# Substitutions in a nanobody against a DUF465 domain-containing protein

The target was a DUF465 domain-containing protein from Gammaproteobacteria: MSIEGISVASNHFMMFEEAQREYYRQMGRLNTFGLENETHSDSIRKKMFELKDEERLLREYSASELYVIQKELKLKINDFLRELDG

Starting nanobody, numbered sequentially along the chain: EVQLVESGGGLVQPGGSLTLSCAASGFLFFRYGMAWYRQAPGKKRELVAGINVAGSTDYADSVKGRFTISRDNAKNSVYLQMNSLRAEDTAVYYCAAALPRRGSKFVPDYWGQGTLVTVSS

Co-folded model of the target and the binder:
Amino acid sequence: MSIEGISVASNHFMMFEEAQREYYRQMGRLNTFGLENETHSDSIRKKMFELKDEERLLREYSASELYVIQKELKLKINDFLRELDG
Amino acid sequence: EVQLVESGGGLVQPGGSLTLSCAASGFLFFRYGMAWYRQAPGKKRELVAGINVAGSTDYADSVKGRFTISRDNAKNSVYLQMNSLRAEDTAVYYCAAALPRRGSKFVPDYWGQGTLVTVSS
Repeated sequence: MSIEGISVASNHFMMFEEAQREYYRQMGRLNTFGLENETHSDSIRKKMFELKDEERLLREYSASELYVIQKELKLKINDFLRELDG
Repeated sequence: EVQLVESGGGLVQPGGSLTLSCAASGFLFFRYGMAWYRQAPGKKRELVAGINVAGSTDYADSVKGRFTISRDNAKNSVYLQMNSLRAEDTAVYYCAAALPRRGSKFVPDYWGQGTLVTVSS
């Protein structure tokens, strides 16, 4: 499969929406954590801002890249929250 | 603050091998395409190898079959394995990172400071 090939055009839209939903899900997780853990609220707000900025660029990636991005995002947010939860 | 820190450069004899490493910090590494460039004295900086977010690679013709780019998202690192080194591979090697642009060539957003590779008897 071509990274940029036309054969991924409809698959690209689906992968873009899945990655976008993953970004919103992770921002929701961060928001809930911040409401429950006020001592970390500034760190959480900064992370949420970063994710919002990153979400704006998702259209620039190929379908195969979007697949990797959504998986990596989940792992990175899990690690981030685990380190805060200490 | 964004940092790309290259290491692994040095002096090596023709036919030898080196592995270059680039450690990234200050940005979400998994979102970036990564590349190695090199610049020999008096010459323009040239693309040597690139690897995208999905792991797909591309190489300059002069290094195909001898160099291998790889990435490790868990370590925020990109590597260049250089085998069968020649005198013409002597250069400062730079790590570079770029967000993709629709339909665009790789255009680096960040650069490292470089690591010197000298291939000489």

All structures and outcomes here were computed, not measured in an experiment.

## F30→K and N52→R

Together, F30→K in CDR1 and N52→R in CDR2 ranked far lower than the starting design. Binder F30 had rested against target helix residues I69, E72, L73 and K76, and binder N52 against target E65. The mutant could not be placed reliably. Trading a ring for a charge beside hydrophobic residues was a plausible cause, though neither substitution was isolated.

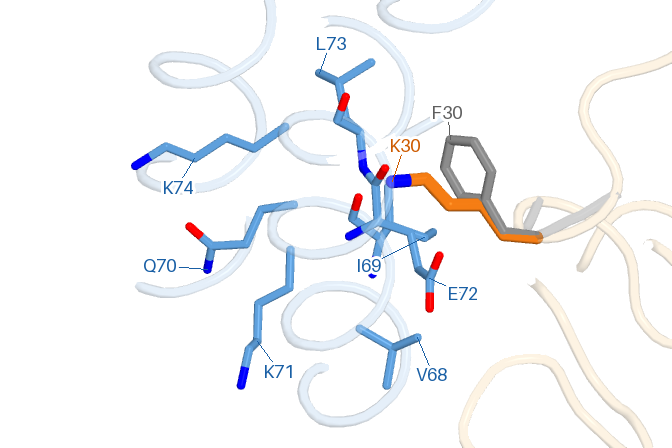
F30→K overlaid on the earlier pose near target I69, E72 and L73, with the old side chain gray, the new one orange and target residues blue. The close-ups each come from a single predicted structure, whose polar contacts are dashed; only those that persist from model to model count as bonds in the text.

## S56→R

S56→R in CDR2 left the ranking about level, so the starting design remained the current lead. The serine had only grazed target I3, and arginine found no lasting partner, suggesting a peripheral position.

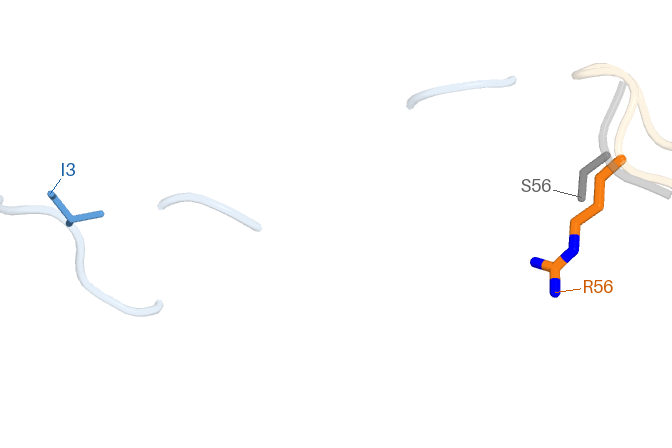
S56→R beside target I3.

## A54→R

A54→R in CDR2 was computed to be strongly unfavorable. Alanine had sat against target S64 and E65, and with arginine no dependable binding mode emerged. The site probably lacked room for so long a side chain, despite the nearby negative charge.

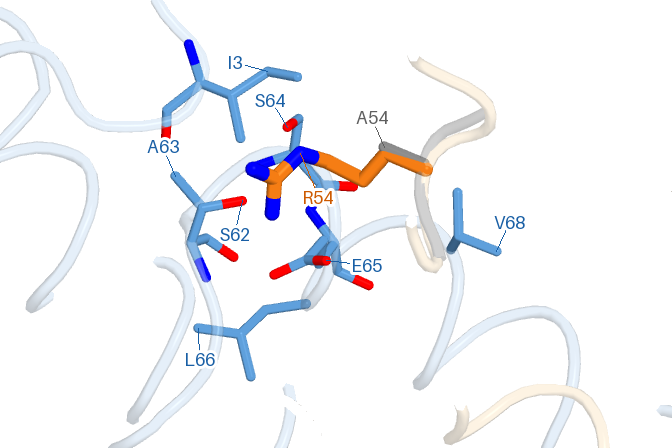
A54→R superimposed on the earlier pose near target S64, E65 and V68.

## R31→Y and L99→F

The mutant combining R31→Y in CDR1 with L99→F in CDR3 underperformed badly in silico. Binder R31 had formed a salt bridge with target E54, hydrogen-bonded to Y23, Y61 and the E54 backbone, and lain against E54, Y61 and I69. Binder L99 had just brushed target L57 and Y61. The mutant's placement was uncertain; either rigid ring might have crowded the interface.

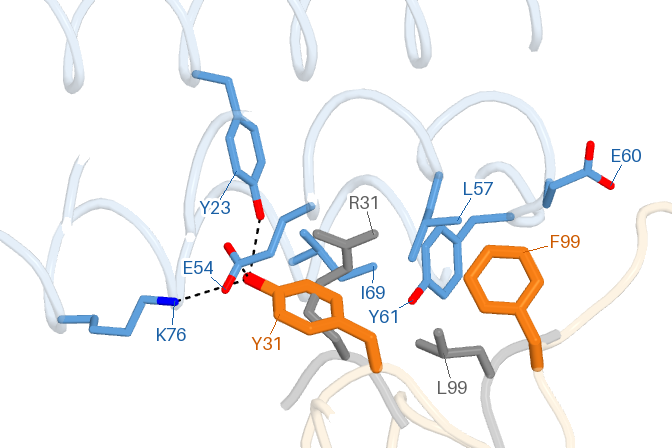
R31→Y and L99→F with target Y23, E54, L57 and Y61.

## V53→D

With V53→D in CDR2, the nanobody was expected to be a much weaker binder. Valine had nestled among target Y61, E65, V68 and I69, its backbone hydrogen-bonded to E65. Aspartate gave no convincing complex, probably because it put a negative charge in a largely nonpolar site beside a glutamate.

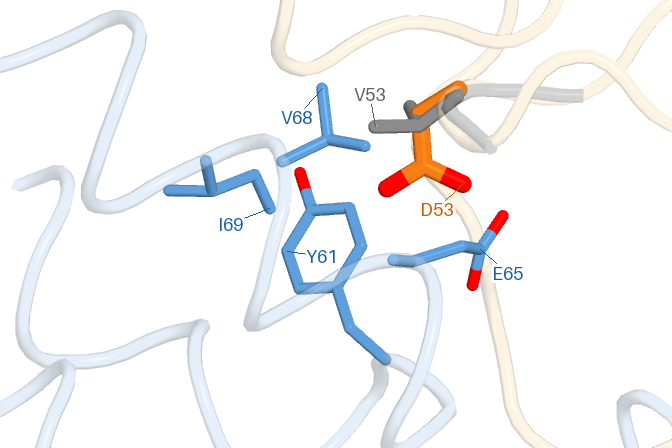
V53→D laid over the earlier pose among target Y61, E65, V68 and I69.

## F30→W and R31→S

The CDR1 pair F30→W and R31→S was far inferior by the score. No reliable pose remained to compare with the original contacts around target E54, Y61, I69 and L73. Tryptophan may have been too bulky, or serine too short to replace arginine's packing.

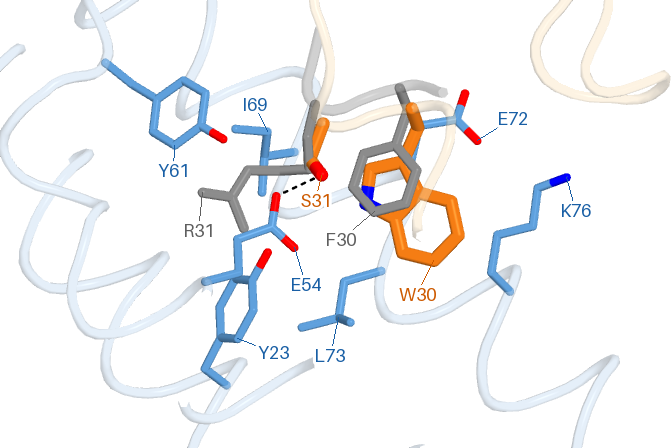
F30→W and R31→S with target E54, Y61, I69 and L73.

## R31→L

R31→L ranked about the same as the current lead and was not kept. Leucine preserved the packing against target E54, Y61 and I69 and the backbone hydrogen bond to Y61. Arginine's salt bridge and side-chain hydrogen bonds disappeared, as did a backbone hydrogen bond from binder framework residue N73 to target K76. Those polar contacts apparently brought little net benefit, perhaps because a charged group pays heavily for leaving water.

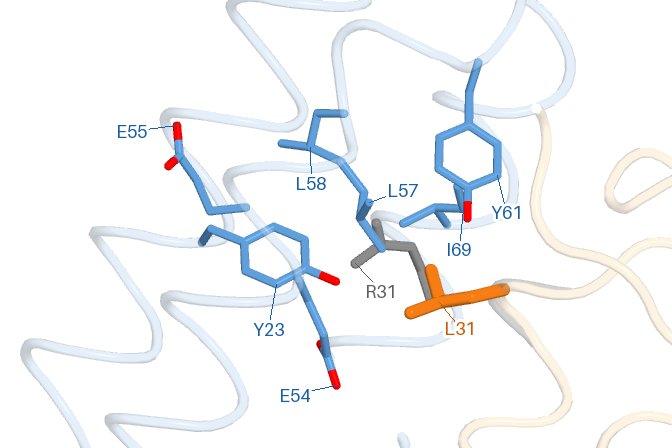
R31→L near target Y23, E54, Y61 and I69.

## R31→M and N52→D

R31→M with N52→D was computed to be roughly neutral, leaving the current lead in place. Methionine lay against target E54 and Y61 and retained the backbone hydrogen bond to Y61. Binder D52 brought a negative charge close to target E65, where asparagine had simply packed. The substitutions could each have been harmless, or could have offset one another.

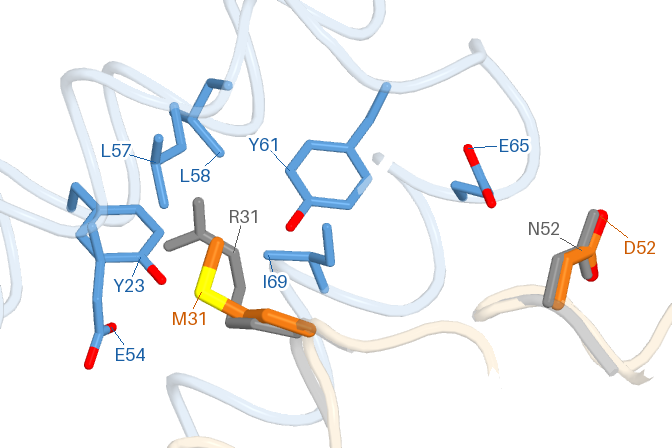
R31→M and N52→D with target E54, Y61 and E65.

## L28→T and S56→N

L28→T in CDR1, together with S56→N, ranked far higher, and this mutant became the current lead. Leucine had only leaned on target E54, whereas threonine kept that contact and added a hydrogen bond. Binder N56 had no stable partner, and the backbone bond from binder N73 to target K76 was lost. A hydroxyl suits a carboxylate neighbor, making T28 the likelier contributor, although it was not tested alone.

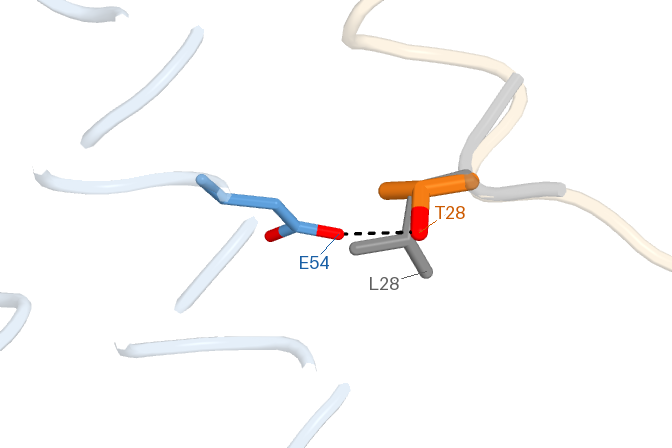
L28→T beside target E54.

## F30→V and P100→Y

Against the new lead, F30→V plus P100→Y in CDR3 was computed to be highly unfavorable. Binder F30 had covered the patch around target I69 and L73, while binder P100 had touched target Y61. The mutant had no well-defined placement. Valine may have left that patch underfilled, or replacing proline may have reshaped CDR3.

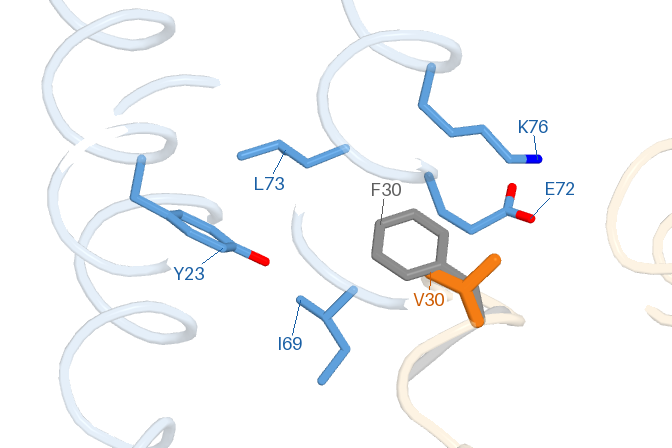
F30→V overlaid on the earlier pose near target I69, E72, L73 and K76.

## A54→V

A54→V underperformed the current lead by a wide margin in silico. Valine kept alanine's contacts with target S64 and E65 and also reached V68, but neighboring binder V53 lost touch with target I69. The extra bulk seemed to gain one contact by disturbing a more useful one.

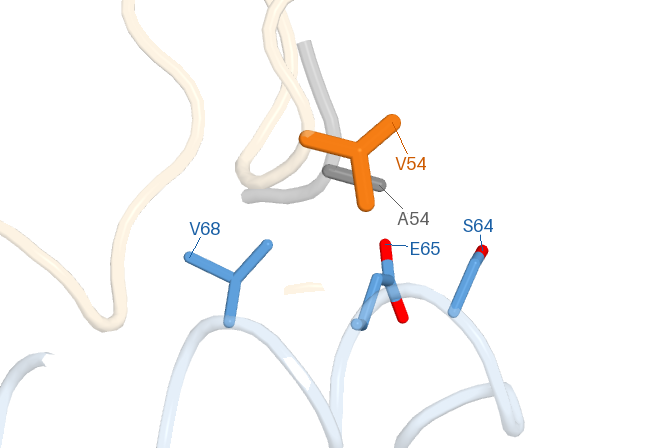
A54→V with target S64, E65 and V68.

## F30→R and R102→V

Combining F30→R with R102→V in CDR3 was expected to give a far weaker binder. The phenyl ring that had met target I69 and L73 was gone, and no trustworthy complex was predicted. Binder R102 had hydrogen-bonded to target E60 through its backbone, which valine could in principle also do, so suspicion fell more on position 30.

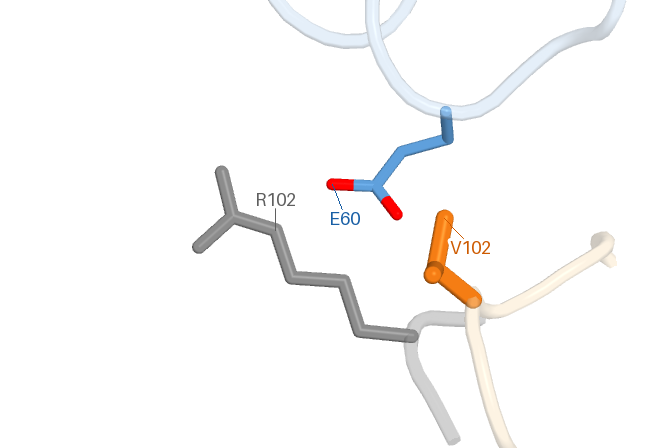
R102→V superimposed on the earlier pose beside target E60.

## A54→Y and R102→N

The mutant carrying A54→Y and R102→N ranked far below the current lead. Its position on the target was unresolved, leaving the former contacts with target S64, E65 and E60 in doubt. Crowding by tyrosine would fit the arginine and valine results at binder position 54, though R102→N may have contributed.

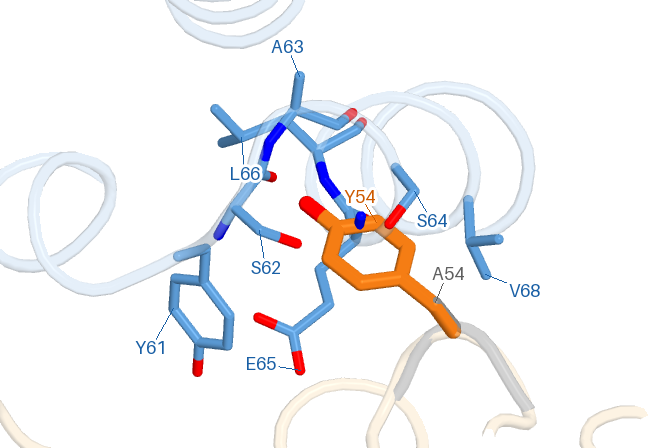
A54→Y laid over the earlier pose near target S64, E65 and V68.

## T28→E and A54→S

By the score, T28→E with A54→S was greatly inferior. Binder T28 had hydrogen-bonded to target E54, and a glutamate there would be expected to repel it. Serine also added a hydroxyl to the apparently snug site by target S64 and E65. With no reliable pose and two substitutions, the cause stayed open.

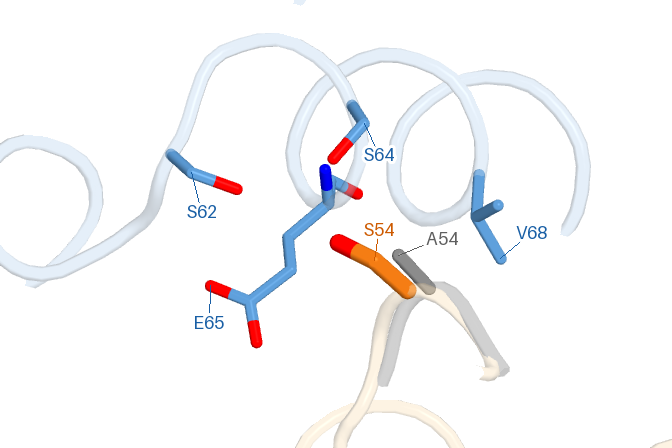
A54→S overlaid on the earlier pose near target S64 and E65.

## R31→M

On its own, R31→M outperformed the current lead in silico and was carried forward alongside T28 and N56. Methionine gave up arginine's salt bridge and side-chain hydrogen bonds but still lay against target E54, Y61 and I69, with the backbone bond to Y61 intact. Binder L99 also settled against target L57.

A flexible, uncharged chain probably filled this space at a lower desolvation cost. The result hinted that N52→D had masked a benefit earlier, although that mutant also had a different background.

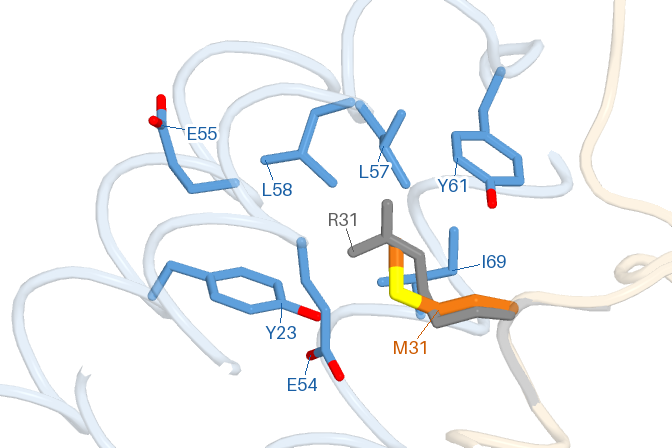
R31→M among target E54, L57, Y61 and I69.

## T28→L and M31→L

T28→L paired with M31→L ranked much lower. Binder L31 made the same contacts as methionine, and binder N52 gained contact with target E65, but L28 touched target E54 without a hydrogen bond. That loss was the clearest explanation, though a subtler preference for methionine at position 31 could not be excluded.

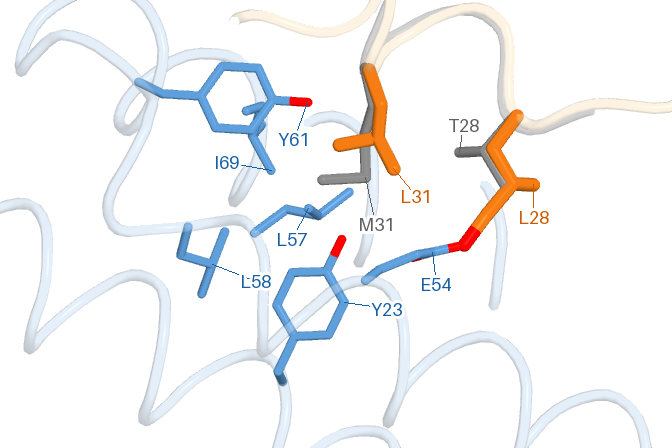
T28→L and M31→L with target E54, Y61 and I69.

## F30→M

F30→M was computed to be very unfavorable. Methionine reached target E72 and L73 but missed I69 and K76, and binder V53 lost its contact with target V68. Hydrophobicity alone appeared insufficient here: the broad phenyl ring probably covered the helix in a way a slender chain could not.

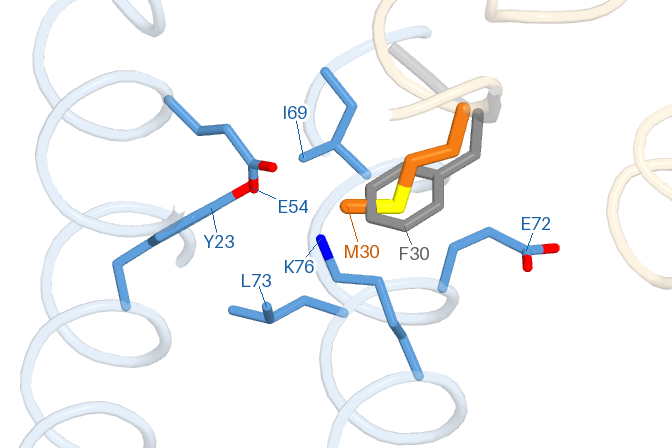
F30→M near target I69, E72, L73 and K76.

## The final design and what the target favored

The best design carried L28→T, R31→M and S56→N. It ranked far higher than the start, and its interface was predicted with confidence.

Final sequence: EVQLVESGGGLVQPGGSLTLSCAASGFTFFMYGMAWYRQAPGKKRELVAGINVAGNTDYADSVKGRFTISRDNAKNSVYLQMNSLRAEDTAVYYCAAALPRRGSKFVPDYWGQGTLVTVSS

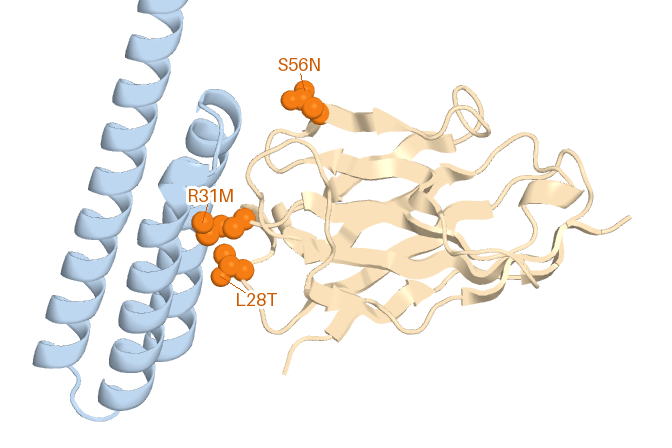
The final complex, with the target pale blue, the binder pale orange and side chains that differ from the start as orange spheres.

The predictions favored close nonpolar packing against this mostly helical site: phenylalanine at binder position 30 over target I69 and L73, valine at 53 among target Y61, V68 and I69, and a small alanine at 54. At binder position 31, methionine was preferred to arginine despite the lost salt bridge. At 28, the evidence pointed to a hydrogen-bond donor such as threonine facing target E54. Binder N73, L99 and P100 completed the interface, while position 56 made no steady contact.

The predictions argued against extra bulk at binder position 54, a negative charge at 53 and replacing F30. Less directly, they also discouraged acidic side chains facing target E54 or E65.